# Side-chain replacements in a minibinder against a VWA domain-containing protein

The target is a VWA domain-containing protein from Pseudonocardiaceae, possibly represented here by a single domain. Its binding site comprises two largely helical segments and their adjoining loops.

Target sequence: MLLPVYLVCDLSASMKGGGRVQALQDALTALRDSVWLNPVISDTCRIGVLGFAGSAWTVVPLCDVAALDELPALTTAGLTNYGSAFRLLRETIEGDVAQLAGDGFRVWRPIVFFVSDGEPTDTRELWRAELARLVDPGFPVRPEIVAFAVGEAAAGTLSEIATARCFAATDGTAVQEAIAGIGDMVIRSVVASGTGGGPMIPPTPPDGFEEVDLL

Starting minibinder, 67 residues: HVTKEDIKRLEEYIRKRVAELMEQEIAIVEEGASEADKQRRIMKKIDQIMAAFKFYGRVVKKYEAQQ

Binder helix 1 lies mainly against target residues Trp36 to Val40. Helix 2 follows the target helix from Asp184 to Thr195 and also reaches target Leu37 and the loop from Met200 to Pro203.

None of these binders was made or assayed; all structures and binding effects are predictions. Each step applies replacements to the working design, the best sequence so far, and is compared with it.

## Glu11Met and Ile42Leu

With Glu11Met and Ile42Leu, predicted binding is improved. Binder Met11 rests on target Leu37 as the glutamate did, and a nonpolar side chain plausibly suits that leucine better. Binder Leu42 keeps target Thr195 and Met200 but leaves Ala192. Their contributions cannot be separated, and both replacements enter the working design.

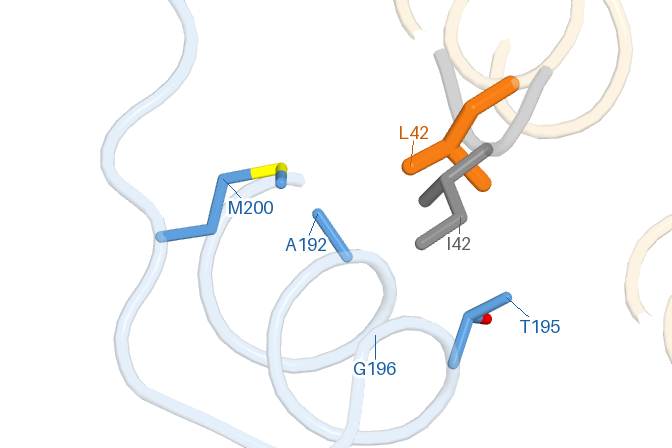
Ile42Leu, with the old side chain in gray, the new in orange, and target Ala192, Thr195, Gly196 and Met200 in blue. Dashes in these pictures mark polar contacts in a single prediction; the text follows the consensus of the predictions, so the two can differ.

## Lys54Arg and Tyr56Phe

The variant carrying Lys54Arg and Tyr56Phe is far inferior by the score and is discarded. Binder Arg54 preserves the salt bridge to target Asp184 but approaches target Arg188, suggesting repulsion between positive charges. Binder Phe56 meets target Asp33 and Leu37 just as the tyrosine does.

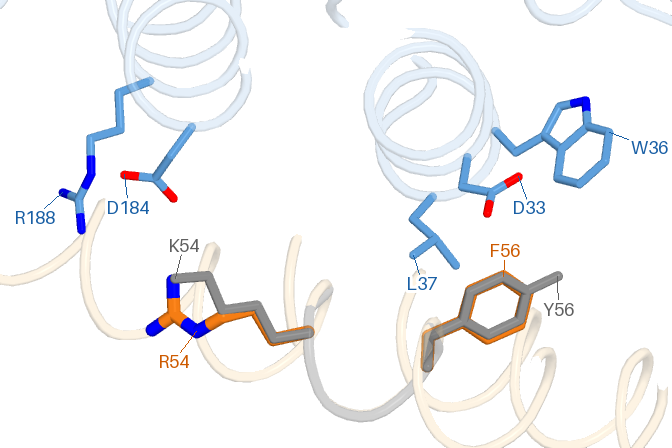
Lys54Arg and Tyr56Phe with target Asp33, Leu37, Asp184 and Arg188.

## Asp47Thr and Phe53Arg

Asp47Thr with Phe53Arg greatly reduces predicted binding, and neither is kept. The binder cannot be placed reliably. Threonine lacks the charge that pairs binder Asp47 with target Arg188, while arginine brings a charge to where binder Phe53 covers target Leu37, Ile187 and Val191. Either could be responsible.

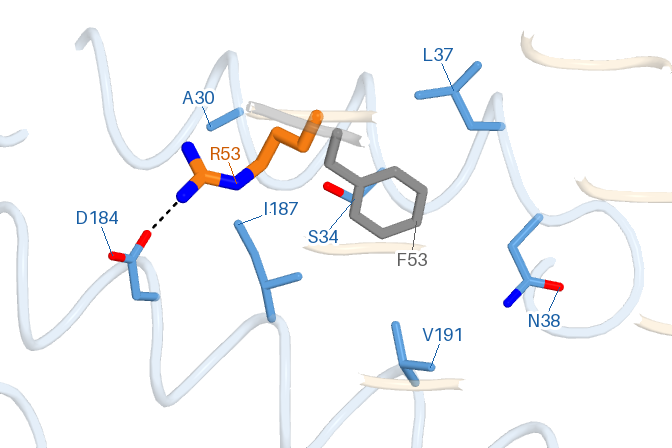
Phe53Arg with target Ser34, Leu37, Ile187 and Val191.

## Met11Tyr and Ile14Phe

With Met11Tyr and Ile14Phe, the modelled interaction gets much weaker, so the working design stands. Both original side chains lean on target Leu37. Two rigid aromatic rings may crowd that spot, although the variant's placement is too uncertain to show this.

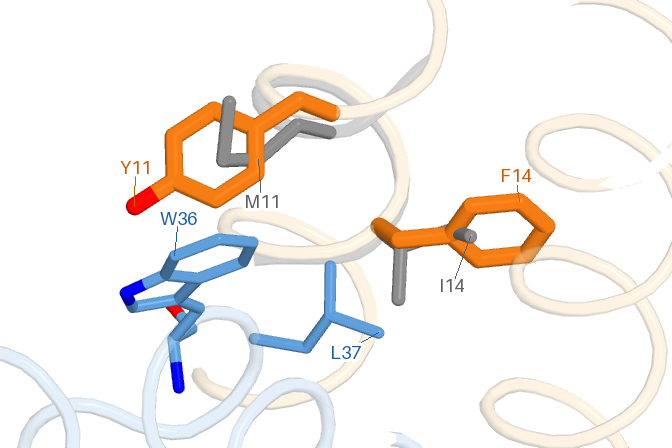
Met11Tyr and Ile14Phe, overlaid on the working design's pose, with target Trp36 and Leu37.

## Gln39Leu and Met50Asn

A binder with Gln39Leu and Met50Asn is predicted to bind far worse and is dropped. No dependable bound arrangement emerges. In the working design, Gln39 only grazes target Pro203, whereas Met50 spans target Asp184, Ile187 and Arg188, making the short, polar asparagine the likelier cause.

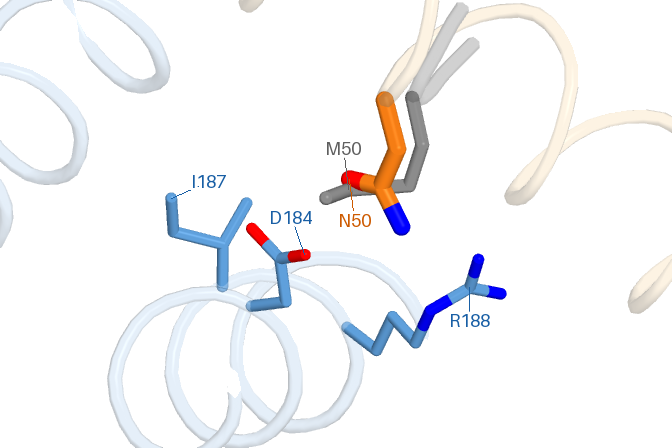
Met50Asn, overlaid on the working design's pose, with target Asp184, Ile187 and Arg188.

## Arg9Gln and Glu25Met

Arg9Gln with Glu25Met greatly improves predicted binding, and both are carried forward. Binder position 9 has no persistent target contact before or after. Binder Met25 keeps the glutamate's contact with target Thr195 and adds Val191, plausibly extending the hydrophobic interface, though its effect is not isolated. Nearby, binder Ile26 gains target Thr195 as binder Met22 and Leu42 release it, and Met22 picks up target Asn38 and Gly194.

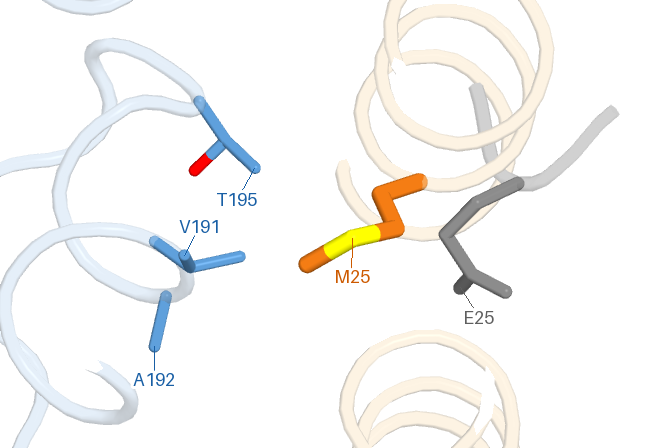
Glu25Met with target Val191, Ala192 and Thr195.

## Met22Ile and Phe53Trp

The pairing of Met22Ile and Phe53Trp is far inferior by the score and is set aside. Its binding geometry is unresolved. Branched isoleucine may not reproduce binder Met22's reach to target Asn38, Val40 and Gly194, or tryptophan may be too large for the space between target Leu37 and Ile187.

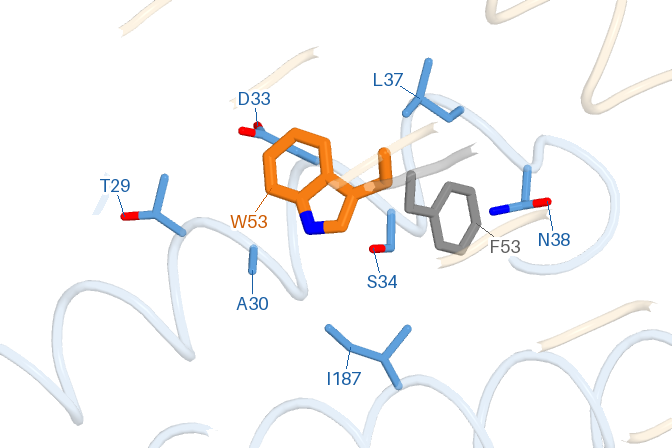
Phe53Trp with target Ser34, Leu37, Asn38 and Ile187.

## Ile26Pro and Phe53Met

With Ile26Pro and Phe53Met, predicted binding is reduced, and neither is retained. Binder Met53 holds target Ser34 and Leu37 but loses Ile187 and Val191. Binder Pro26 still touches target Thr195, yet its neighbors Met25 and Val29 lose target Val191 and Thr195, respectively. Proline lacks the backbone NH needed for helical hydrogen bonding and may distort this stretch.

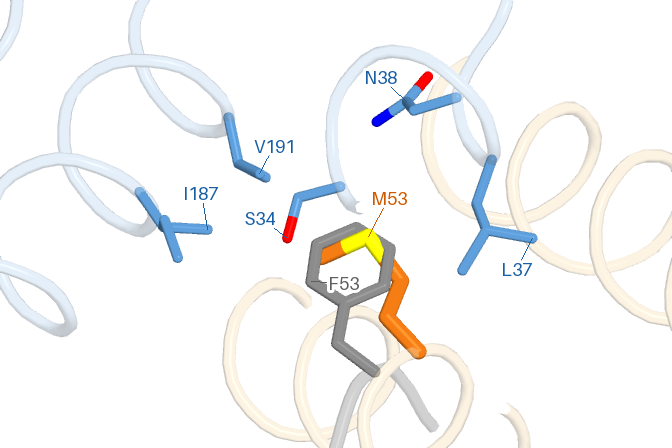
Phe53Met with target Ser34, Leu37, Ile187 and Val191.

## Val18Ser and Phe53Leu

Val18Ser with Phe53Leu weakens the modelled interaction, leaving the working design as it is. Binder Ser18 trades packing against target Asn38 for a hydrogen bond, which may not repay the cost of removing water from a hydroxyl. Binder Leu53 loses target Ile187 and Val191, and binder Met25 and Val29 lose the same contacts as in the preceding step.

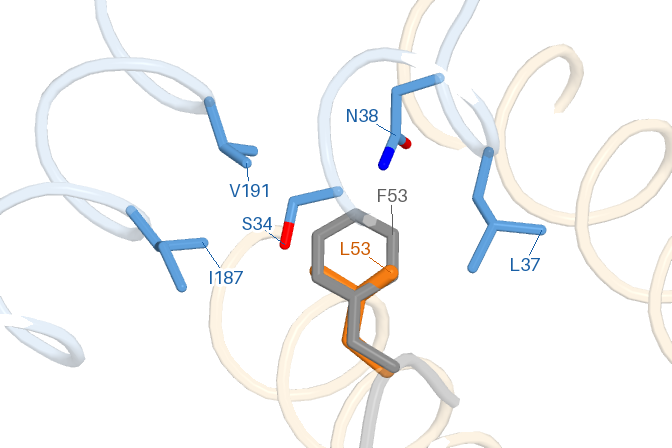
Phe53Leu with target Ser34, Leu37, Ile187 and Val191.

## Met43Ile and Phe53Asn

Met43Ile and Phe53Asn leave predicted binding essentially unchanged and are not adopted. Binder Ile43 retains target Pro203 but not Pro202. Binder Asn53 gives up target Leu37, Ile187 and Val191 while forming a hydrogen bond to Ser34, which may compensate. An aromatic ring here thus appears dispensable.

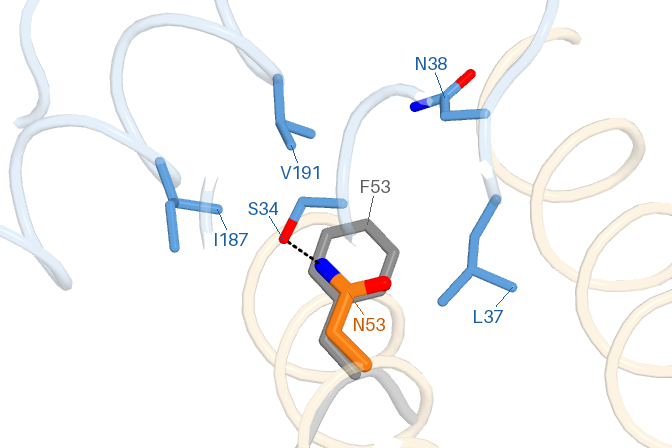
Phe53Asn with target Ser34, Leu37, Ile187 and Val191.

## Met43Leu and Ile49Leu

The Met43Leu and Ile49Leu variant is predicted to bind much worse and is rejected. It has no trustworthy placement. In the working design, Met43 lies against target Pro202 and Pro203, and Ile49 against target Val191. These contacts do not explain so large an effect from such conservative replacements.

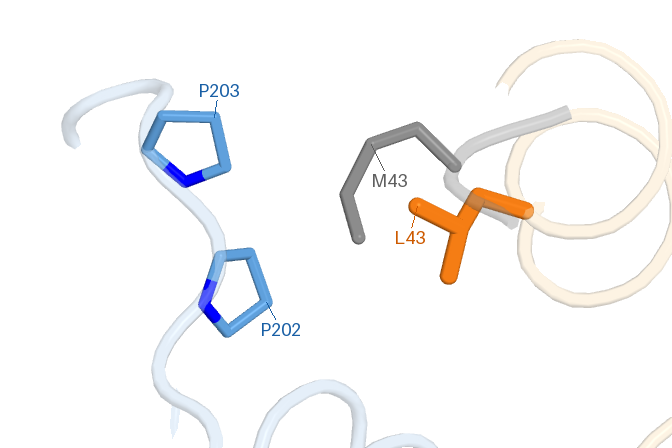
Met43Leu, overlaid on the working design's pose, with target Pro202 and Pro203.

## Val18Leu and Phe53Leu

With Val18Leu and Phe53Leu, predicted binding is about the same, and the working design stays. Binder Leu18 keeps target Asn38 and adds Leu37, while binder Leu53 again meets only target Ser34 and Leu37. This variant differs from the Val18Ser one solely at position 18, so the predictions favor leucine over serine there, probably for its nonpolar packing.

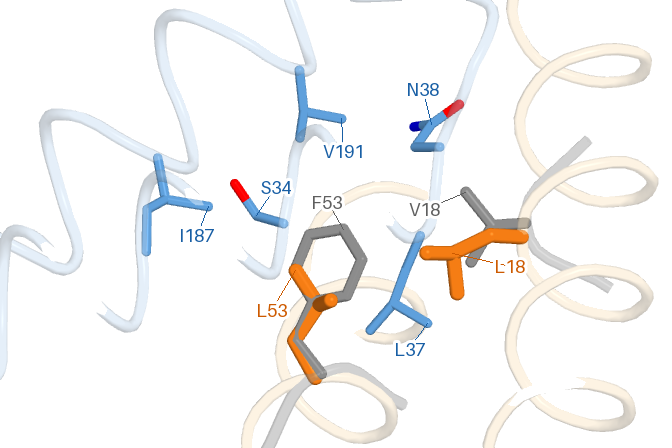
Val18Leu and Phe53Leu with target Ser34, Leu37, Asn38, Ile187 and Val191.

## Gln39Lys and Tyr56Phe

Gln39Lys with Tyr56Phe is roughly equivalent by the score and is not taken up. Binder Lys39 only brushes target Pro203, against which the glutamine now rests, and binder Phe56 keeps target Leu37. The tyrosine hydroxyl seems unimportant, which points to Lys54Arg as the likelier liability in the earlier pairing.

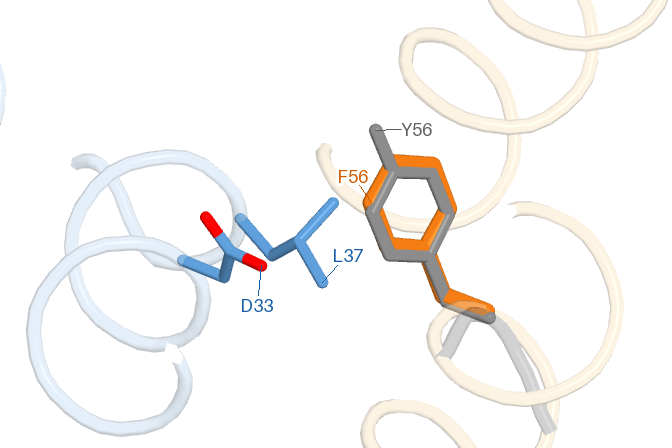
Tyr56Phe with target Asp33 and Leu37.

## Phe53Tyr and Lys54His

After Phe53Tyr and Lys54His, the modelled interaction is about as strong as before, and neither is kept. Binder Tyr53 preserves the ring's contacts and adds hydrogen bonds to target Asn38 and the Ser34 backbone. Binder His54 exchanges the salt bridge with target Asp184 for a hydrogen bond. A gain and a loss may cancel, or both replacements may be neutral.

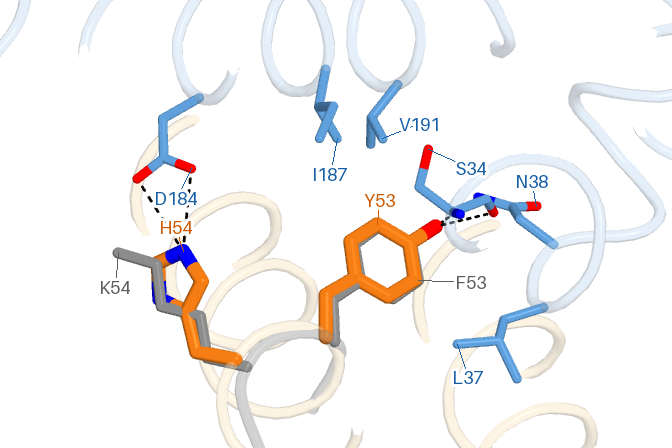
Phe53Tyr and Lys54His with target Ser34, Asn38, Asp184 and Ile187.

## Met43Glu and Met50Trp

The combination of Met43Glu and Met50Trp is inferior by the score and is discarded. Binder Glu43 loses target Pro202 and sets a charge beside Pro203. Binder Trp50 keeps the methionine's partners, but the salt bridge from binder Lys54 to target Asp184 disappears, as does binder Met11's contact with target Leu37. The bulky ring may shift the binder.

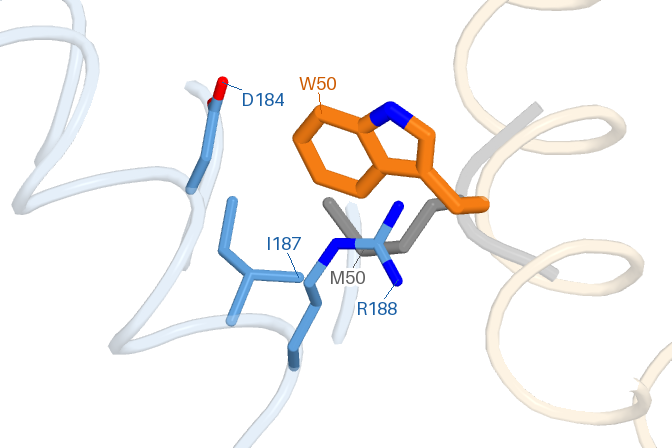
Met50Trp with target Asp184, Ile187 and Arg188.

## Met22Trp and Phe53Trp

Met22Trp with Phe53Trp sharply reduces predicted binding, and the pair is dropped. No reliable complex is obtained. The large rings may overfill binder Met22's site by target Val40 and binder Phe53's site by target Leu37. Both Trp53 variants also replace Met22, so neither position can be blamed alone.

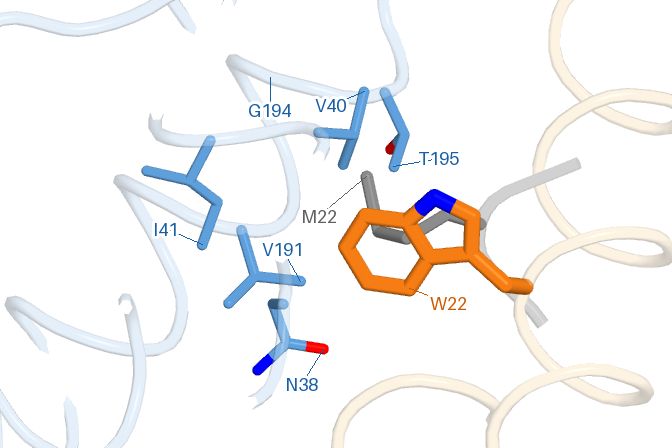
Met22Trp with target Asn38, Val40, Gly194 and Thr195.

## Ile14Phe and Arg15Glu

With Ile14Phe and Arg15Glu, the binder is predicted to bind worse, and the working design is retained. Binder Phe14 makes only marginal contact with target Leu37, despite being larger than isoleucine. Binder Glu15 keeps target Pro39 but loses Leu37 and the hydrogen bond to the Trp36 backbone, presumably because a carboxylate cannot replace arginine as a donor.

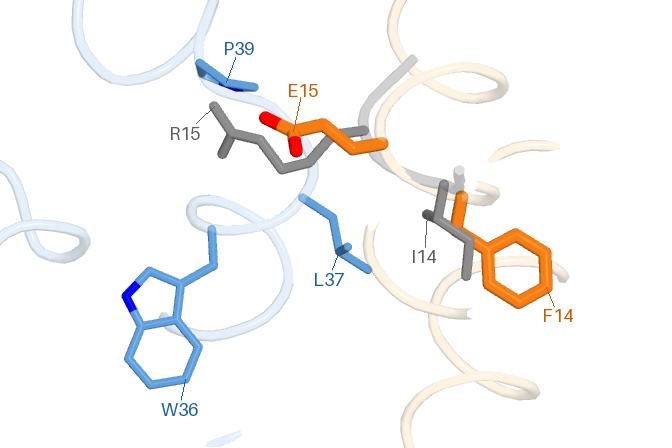
Ile14Phe and Arg15Glu with target Trp36, Leu37 and Pro39.

## The resulting design and the target's preferences

The best design of the series carries Arg9Gln, Glu11Met, Glu25Met and Ile42Leu. It is predicted to bind far better than the start, with a confidently modelled interface.

Final sequence: HVTKEDIKQLMEYIRKRVAELMEQMIAIVEEGASEADKQRRLMKKIDQIMAAFKFYGRVVKKYEAQQ

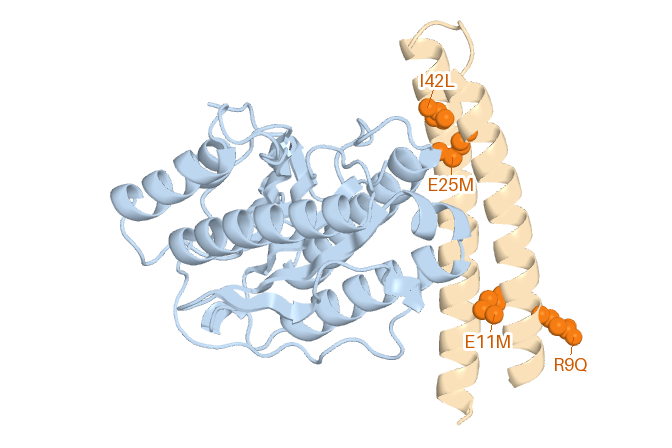
The whole final complex, with the target in pale blue, the binder in pale orange and side chains that differ from the start as orange spheres.

The predictions favor a mostly nonpolar face across both binder helices. On helix 1, this means aliphatic side chains or methionine: Met11 and Ile14 against target Leu37, valine or leucine at 18 and Met22 around target Asn38, and Met25, Ile26 and Val29 over target Val191 and Thr195. On helix 2, Ile46, Ile49 and Met50 cover the target helix, Leu42 and Met43 meet the following loop, and tyrosine or phenylalanine at 56 rests on target Leu37.

The favored polar contacts join binder Arg15 to the target Trp36 backbone, binder Asp47 to target Arg188, and binder Lys54 to target Asp184. Binder Phe53 bridges both target segments, though tyrosine, leucine and asparagine can each match it when paired with another replacement.

Because replacements come in pairs, the liabilities are inferred. The predictions disfavor proline within helix 1, serine at binder position 18, acidic residues at 15 or 43, asparagine at 50, arginine at 53 or 54, tryptophan at 53, and new aromatic bulk at 11, 14, 22 or 50. Even leucine at both 43 and 49 is strongly disfavored, suggesting that side-chain shape matters along with hydrophobicity.